The binder covers a largely hydrophobic patch on limonene-1,2-epoxide hydrolase from Sinobacterium, made of helical segments, neighboring strands and loops, with polar and charged side chains around it. The binder is a nanobody, numbered sequentially along its chain rather than by an antibody scheme.

Target: MIDRVKAPECVENIALVKDFIAAIMRNEKAEILAFFAEQACYHNIPMEPRQGREEIWQELSIIHSLASAIDWQLHHIGSGEGGCVFTERSDRYQVRGQWVSFKVMGIFEIVDGRIMHWRDYFDLQQCMQQLS

Starting nanobody: EVQLVESGGGLVQPGGSLRLSCAASGYGFSRRLFGWYRQAPGKGREFVAAITSSGSGVYADSVKGRFTISRDNSKNTVYLQMNSLRAEDTAVYYCAAPPGSSPIIAYWGQGTQVTVSS

Here is the predicted structure of the unmutated complex.
Amino acid sequence: MIDRVKAPECVENIALVKDFIAAIMRNEKAEILAFFAEQACYHNIPMEPRQGREEIWQELSIIHSLASAIDWQLHHIGSGEGGCVFTERSDRYQVRGQWVSFKVMGIFEIVDGRIMHWRDYFDLQQCMQQLS
Amino acid sequence: EVQLVESGGGLVQPGGSLRLSCAASGYGFSRRLFGWYRQAPGKGREFVAAITSSGSGVYADSVKGRFTISRDNSKNTVYLQMNSLRAEDTAVYYCAAPPGSSPIIAYWGQGTQVTVSS
């Protein structure tokens, strides 16, 4: 019988990512940016990555300024080797009175209690089909 | 903040070709995602193709193999090469640019008419 014991950092990192998702939905700049390492990389995989808090906010602020409500639905969350966190989400935004939803698989790599690398995998065609 | 102007539409016979252009103004062209959409009479607007900042294209199933999206960062222009045109391709074609890399909303051009008729 194999006895599996999760490392404390896996539990802590899962909680961190849940708190980050909640911060995204509260949509407050200082709160959101505090989750990132100064040299963090945010990468929407079909696009070019964003390096550092300034570039990350330039990207996030576009969505967060246009949306009147943000509802990231977390379907599954787990941890992997090295304490990375995987999420399956439906990221929903209310824009001009209508909800749009994006199915996303995300990976978060945590270093010293902060997000160092965040990659989101999604179907670009499916996302582009929802543009109005 | 971003202005998009389509051109290159017209009347063409079935099986013919046409190249649409979308001139984009505003900062950050080389980092932007662009798309082409179309709206046929009496129908909703539908996705045709998109191109990433790296030049990778994605296409609706109805146009795969016939249409090619491309970009020229030196001219701030996005193209849609349309080959093997069919009557069902008749529509107003629109260029779109999401303001960032997340495609939840877009700036839209005025459209250019493509008519495929014998």

All structures and binding outcomes here are computational predictions, and none has been measured. Each step makes replacements in the nanobody and is compared with the reference, the best design up to that point.

Step 1 combines L33M in CDR1 with V58T in CDR2. L33 rests against the target's M47, L124 and M128, and V58 against its L124 and Q125. The pair ranks far worse. M33 keeps the leucine's partners, while T58 hydrogen bonds to Q125 but leaves L124, and the binder's Y59 loses its backbone bond to Q125. Poorer hydrophobic packing may be responsible, though neither replacement is isolated.

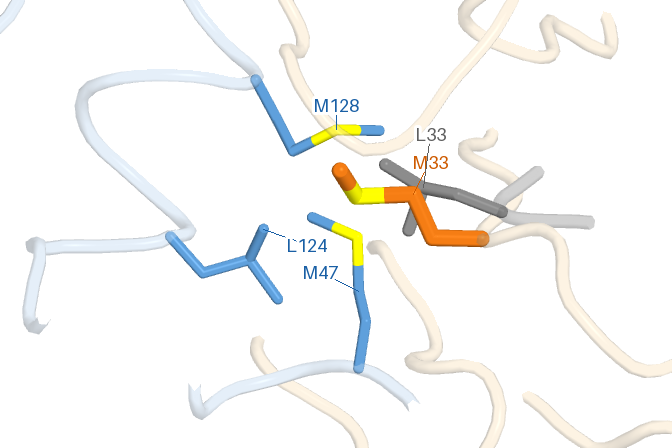
L33M beside target M47, L124 and M128, with the old side chain gray, the new one orange and target residues blue. In every panel, a dashed line is a polar contact in that particular model; only those that persist from model to model count as bonds in the text.

Step 2 pairs G35R in CDR1 with T52I in CDR2. G35 only grazes the target's M128, and T52 its P46 and L124. The calculation strongly disfavors this variant. No reliable binding arrangement emerges, so its contacts cannot be read. Arginine may be too bulky and charged for a glycine site beside methionine, but T52I could also contribute.

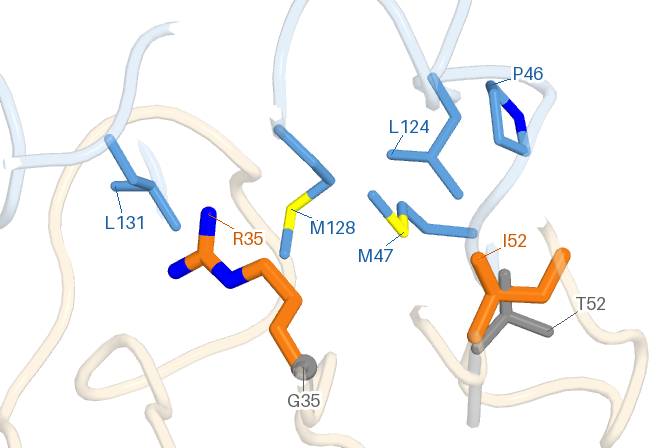
G35R and T52I laid onto the earlier design's pose, near target P46, M47, L124, M128 and L131.

Step 3 is P98W, at a CDR3 proline that just brushes the target's L131. Predicted binding is weaker. The tryptophan reaches both M128 and L131, but the binder's Y37 stops packing against M128, and its L33 separates from the target's M47. The large ring seems to gain its contacts at its neighbors' expense.

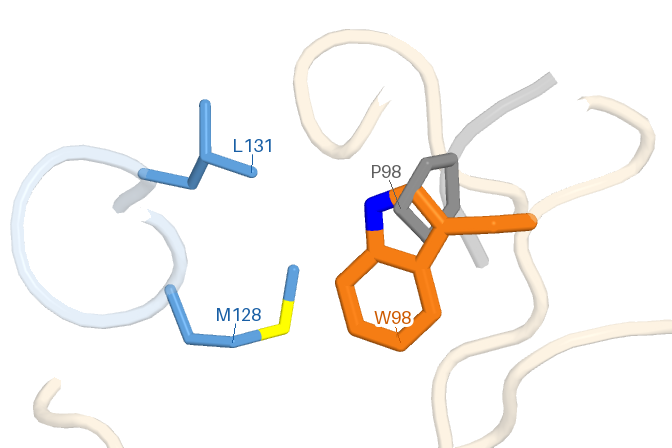
P98W with target M128 and L131.

Step 4 tries L33H alone, replacing the leucine that lies against the target's M47, L124 and M128. It is predicted to be very damaging. The model cannot place this binder with confidence. A polar imidazole is plausibly a poor substitute for leucine among such greasy side chains.

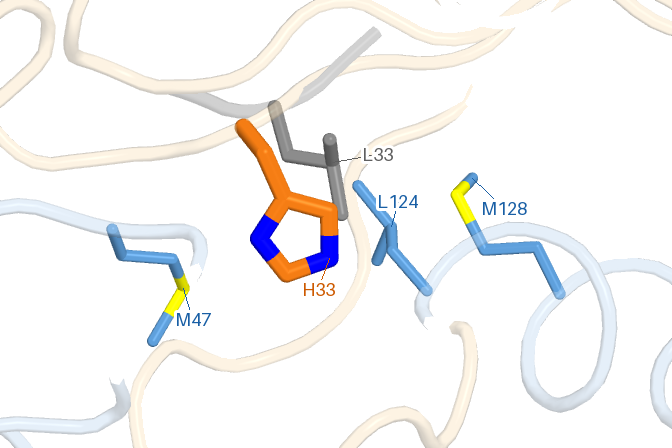
L33H with target M47, L124 and M128.

Step 5 joins L33H to Y59T in CDR2. Besides the leucine's hydrophobic contacts, this involves the bond from the Y59 backbone to the target's Q125. The modelled interface deteriorates sharply. H33 bonds to the target's P46 backbone and touches M47 and L124 but not M128, while T59 has no consistent partner. Since L33H fares badly alone, it may be enough to explain the result.

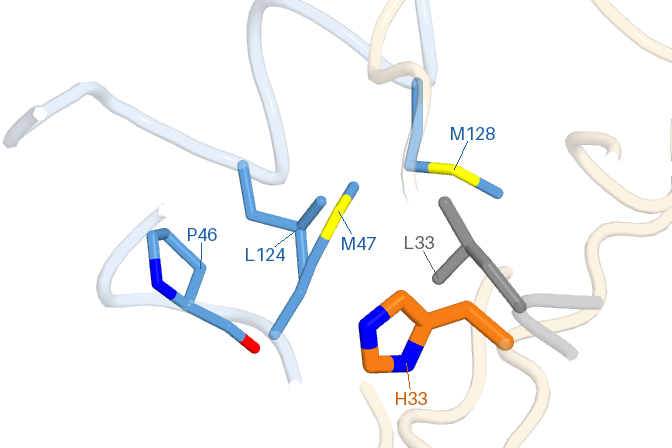
L33H with target P46, M47, L124 and M128.

Step 6 makes V58S, where the valine covers the target's L124 and Q125. The design ranks worse. Serine leaves L124 and hardly reaches Q125. Threonine also lost L124 in step 1, which suggests that this position benefits from valine's nonpolar bulk.

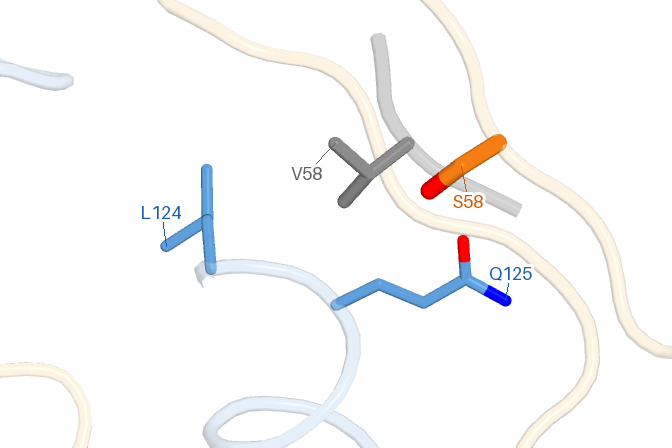
V58S with target L124 and Q125.

Step 7 makes two CDR3 replacements, P98A and S102T. P98 is at the very edge of the target's L131, and S102 touches its I63. The calculation favors the pair, and this design becomes the reference. A98 has no lasting contact, while T102 meets the target's F102 and bonds through its backbone to the target's E59. The binder's T52 also settles against target M47. Threonine's extra methyl may suit the aromatic neighbor, or removing proline may relax the loop, and the two effects cannot be separated.

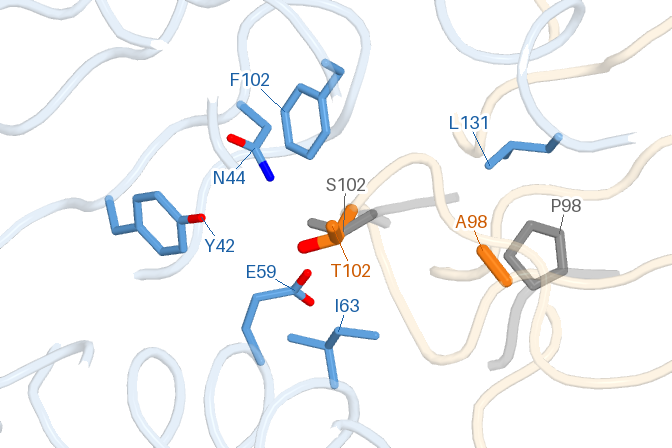
S102T and P98A with target Y42, N44, E59, I63, F102 and L131.

Step 8 is P99V in CDR3, where the proline lies along the target's helical I62, I63 and L66. The replacement is predicted to be tolerated, with essentially no change, and the reference keeps proline. Valine retains I62 and L66 but not I63. A compact nonpolar side chain appears sufficient here.

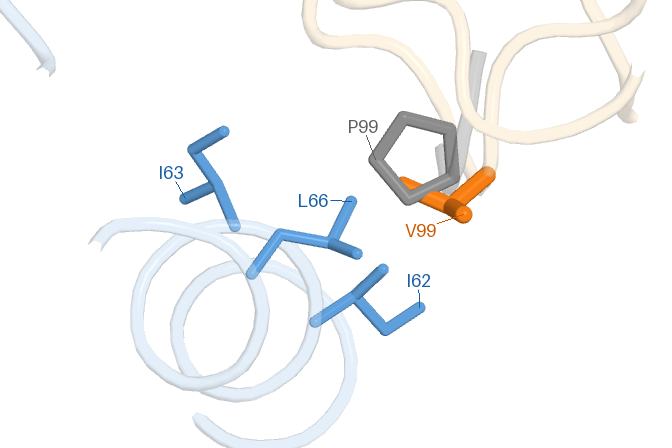
P99V with target I62, I63 and L66.

Step 9 introduces R31V in CDR1. The arginine touches the target's R50 and bonds to it through the backbone, placing like charges close together. Predicted binding is stronger, so V31 is carried forward. Valine makes no stable contact, while the binder's S101 draws closer to the target's N44. Relief of charge repulsion is a likely reason, although perhaps only partial relief, because the binder's R32 now lies near R50.

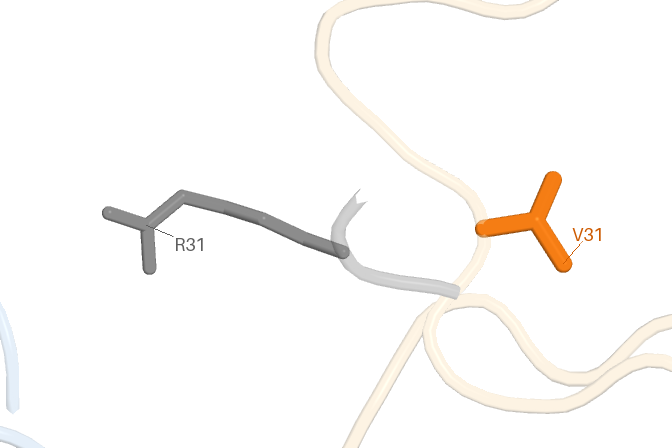
R31V with the old binder laid onto the new pose, where no target residue is close enough to be drawn.

Step 10 tests S101N in CDR3. The serine hydrogen bonds to the target's N44 and E59 through both side chain and backbone, and touches N44 and M47. The modelled interface improves, giving a new reference. Asparagine keeps the backbone bonds and trades serine's side-chain bonds for one to the target's E48 backbone, while also resting against E59. The longer amide probably fills this polar site more completely.

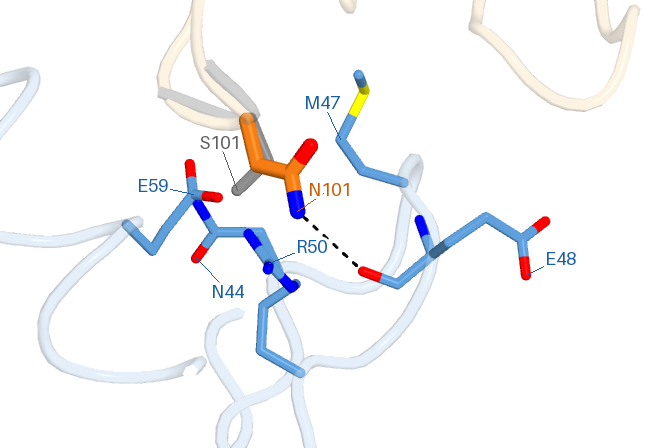
S101N with target N44, M47, E48, R50 and E59.

Step 11 combines Y59T with I104V in CDR3. The Y59 backbone bonds to the target's Q125, and I104 nestles against its Y93, V95 and F102. This variant is disfavored by the calculation. T59 preserves the backbone bond, but V104 loses the isoleucine's strand contacts and touches I63 instead. That points toward the shorter side chain at 104, although Y59T is not cleared.

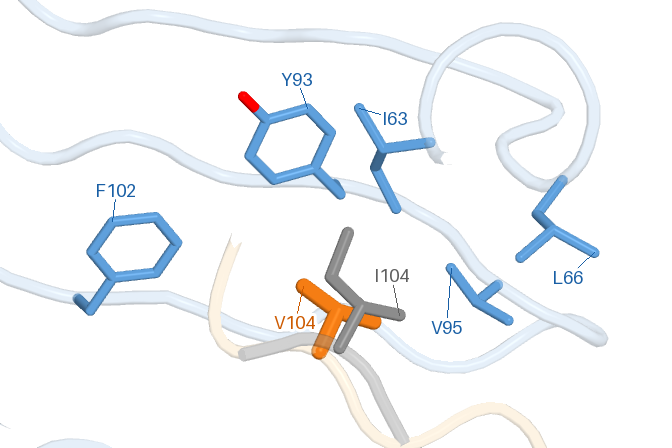
I104V with target I63, L66, Y93, V95 and F102.

Step 12 is A106W in CDR3. In the reference, the alanine touches the target's L66 and makes a backbone bond to its R96. The result ranks worse. Tryptophan keeps both interactions and adds packing against V95 and R96, but the binder's P99 loses L66. The added bulk may disturb how the loop sits on the helix.

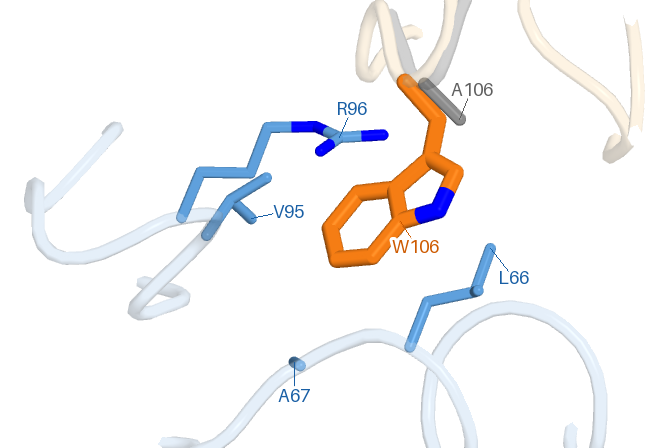
A106W with target L66, A67, V95 and R96.

Step 13 tries A106L at the same alanine, between the target's L66 and R96. Predicted binding is again weaker than for the reference. Leucine holds on to R96 but not L66, and the binder's P99, T102 and P103 lose the target's L66, Y93 and L124, respectively. Both larger residues separate P99 from L66, which suggests that a small one lets CDR3 seat better.

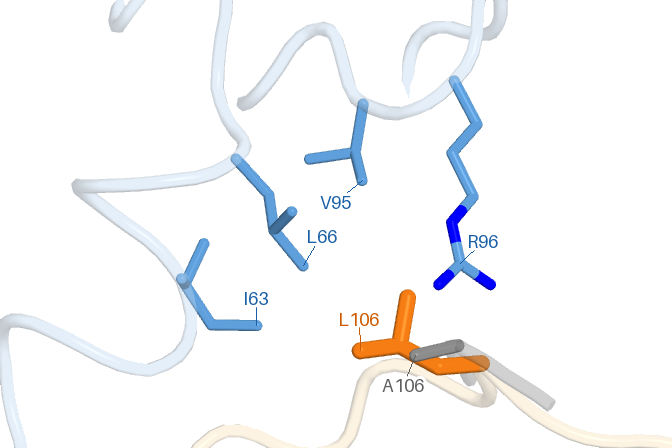
A106L with target I63, L66, V95 and R96.

Step 14 makes L33K, where the leucine now contacts the target's L124 and M128. The calculation disfavors it heavily. The binder shifts, K33 touches target M47 and M128 but not L124, and the binder's N101 loses its backbone bond to the target's N44. A charge is probably costly in this nonpolar spot. The poor result with methionine, though confounded by V58T, hints that leucine's shape may matter too.

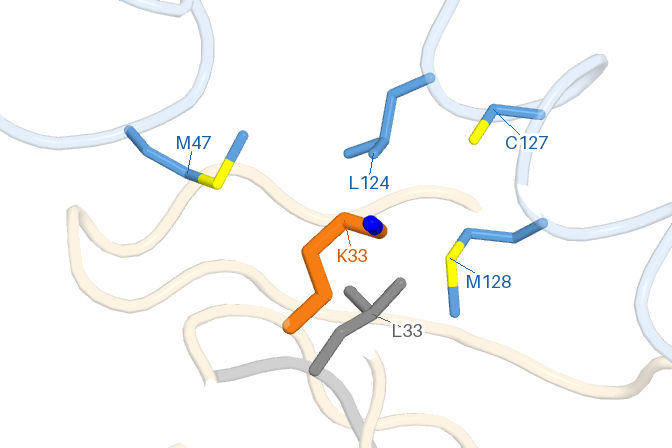
L33K with target M47, L124, C127 and M128.

Step 15 tests I104T alone, at the isoleucine lying against the target's Y93, V95 and F102. The modelled interface deteriorates. Threonine keeps F102 and picks up I63, but loses Y93 and V95, as valine did. Both are shorter than isoleucine, so reach seems important, and threonine's hydroxyl may add a penalty.

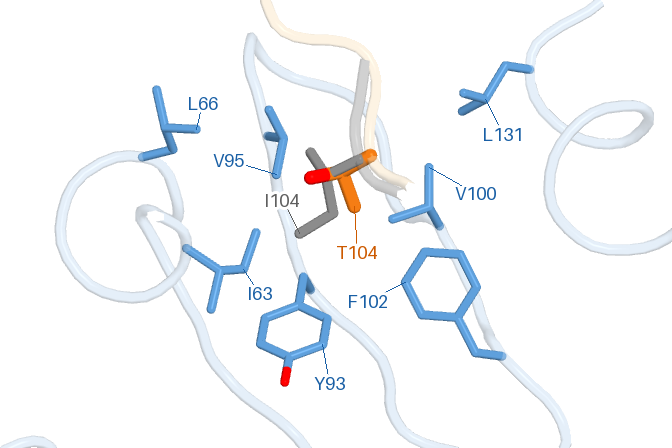
I104T with target I63, L66, Y93, V95, V100, F102 and L131.

Step 16 is I105V, at a CDR3 isoleucine touching the target's L131. It ranks about the same, and the reference stays as it is. Valine maintains the L131 contact, so the extra carbon appears to contribute little.

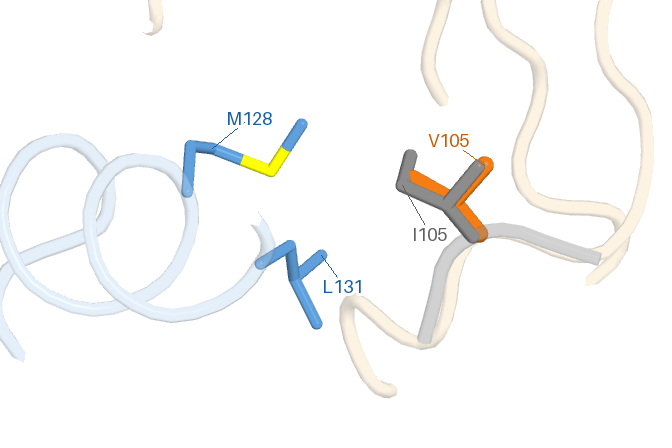
I105V with target M128 and L131.

The best design overall is the one from step 10, carrying R31V, P98A, S101N and S102T. It ranks far better than the starting nanobody, and its interface is predicted with confidence.

Final nanobody: EVQLVESGGGLVQPGGSLRLSCAASGYGFSVRLFGWYRQAPGKGREFVAAITSSGSGVYADSVKGRFTISRDNSKNTVYLQMNSLRAEDTAVYYCAAAPGNTPIIAYWGQGTQVTVSS

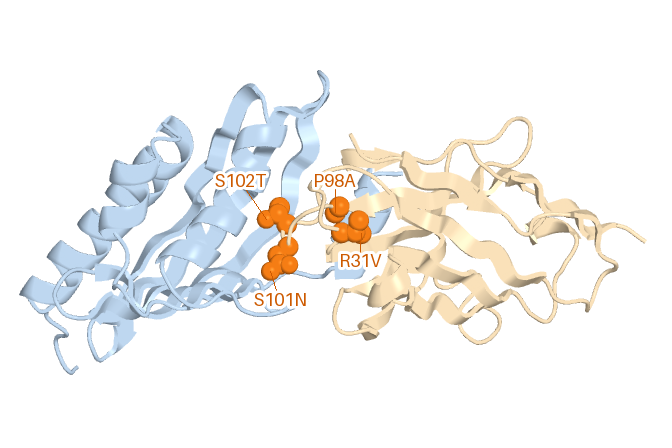
The whole final complex, with the target pale blue, the binder pale orange and side chains that differ from the start shown as orange spheres.

For this target, the predictions favor close nonpolar packing over the helix bearing L124 and M128. On the binder, that means leucine at 33 and valine at 58, supported in the model by framework Y37 and F47 against M128 and by the Y59 backbone bond to Q125. In CDR3, they favor isoleucine at 104 to reach the target's Y93, V95 and F102, and asparagine at 101 for the polar site formed by its N44, E48 and E59. T102 and P103 also meet the target's F102, though T102 is only tested together with A98. Binder positions 99 and 105 accept valine with little predicted change.

The calculations argue against polar or charged side chains at binder position 33, serine at 58, shorter residues at 104, bulk at 98 or 106, and arginine at 31 facing the target's R50. Extra contacts from a large side chain are not favored here when its neighbors lose theirs.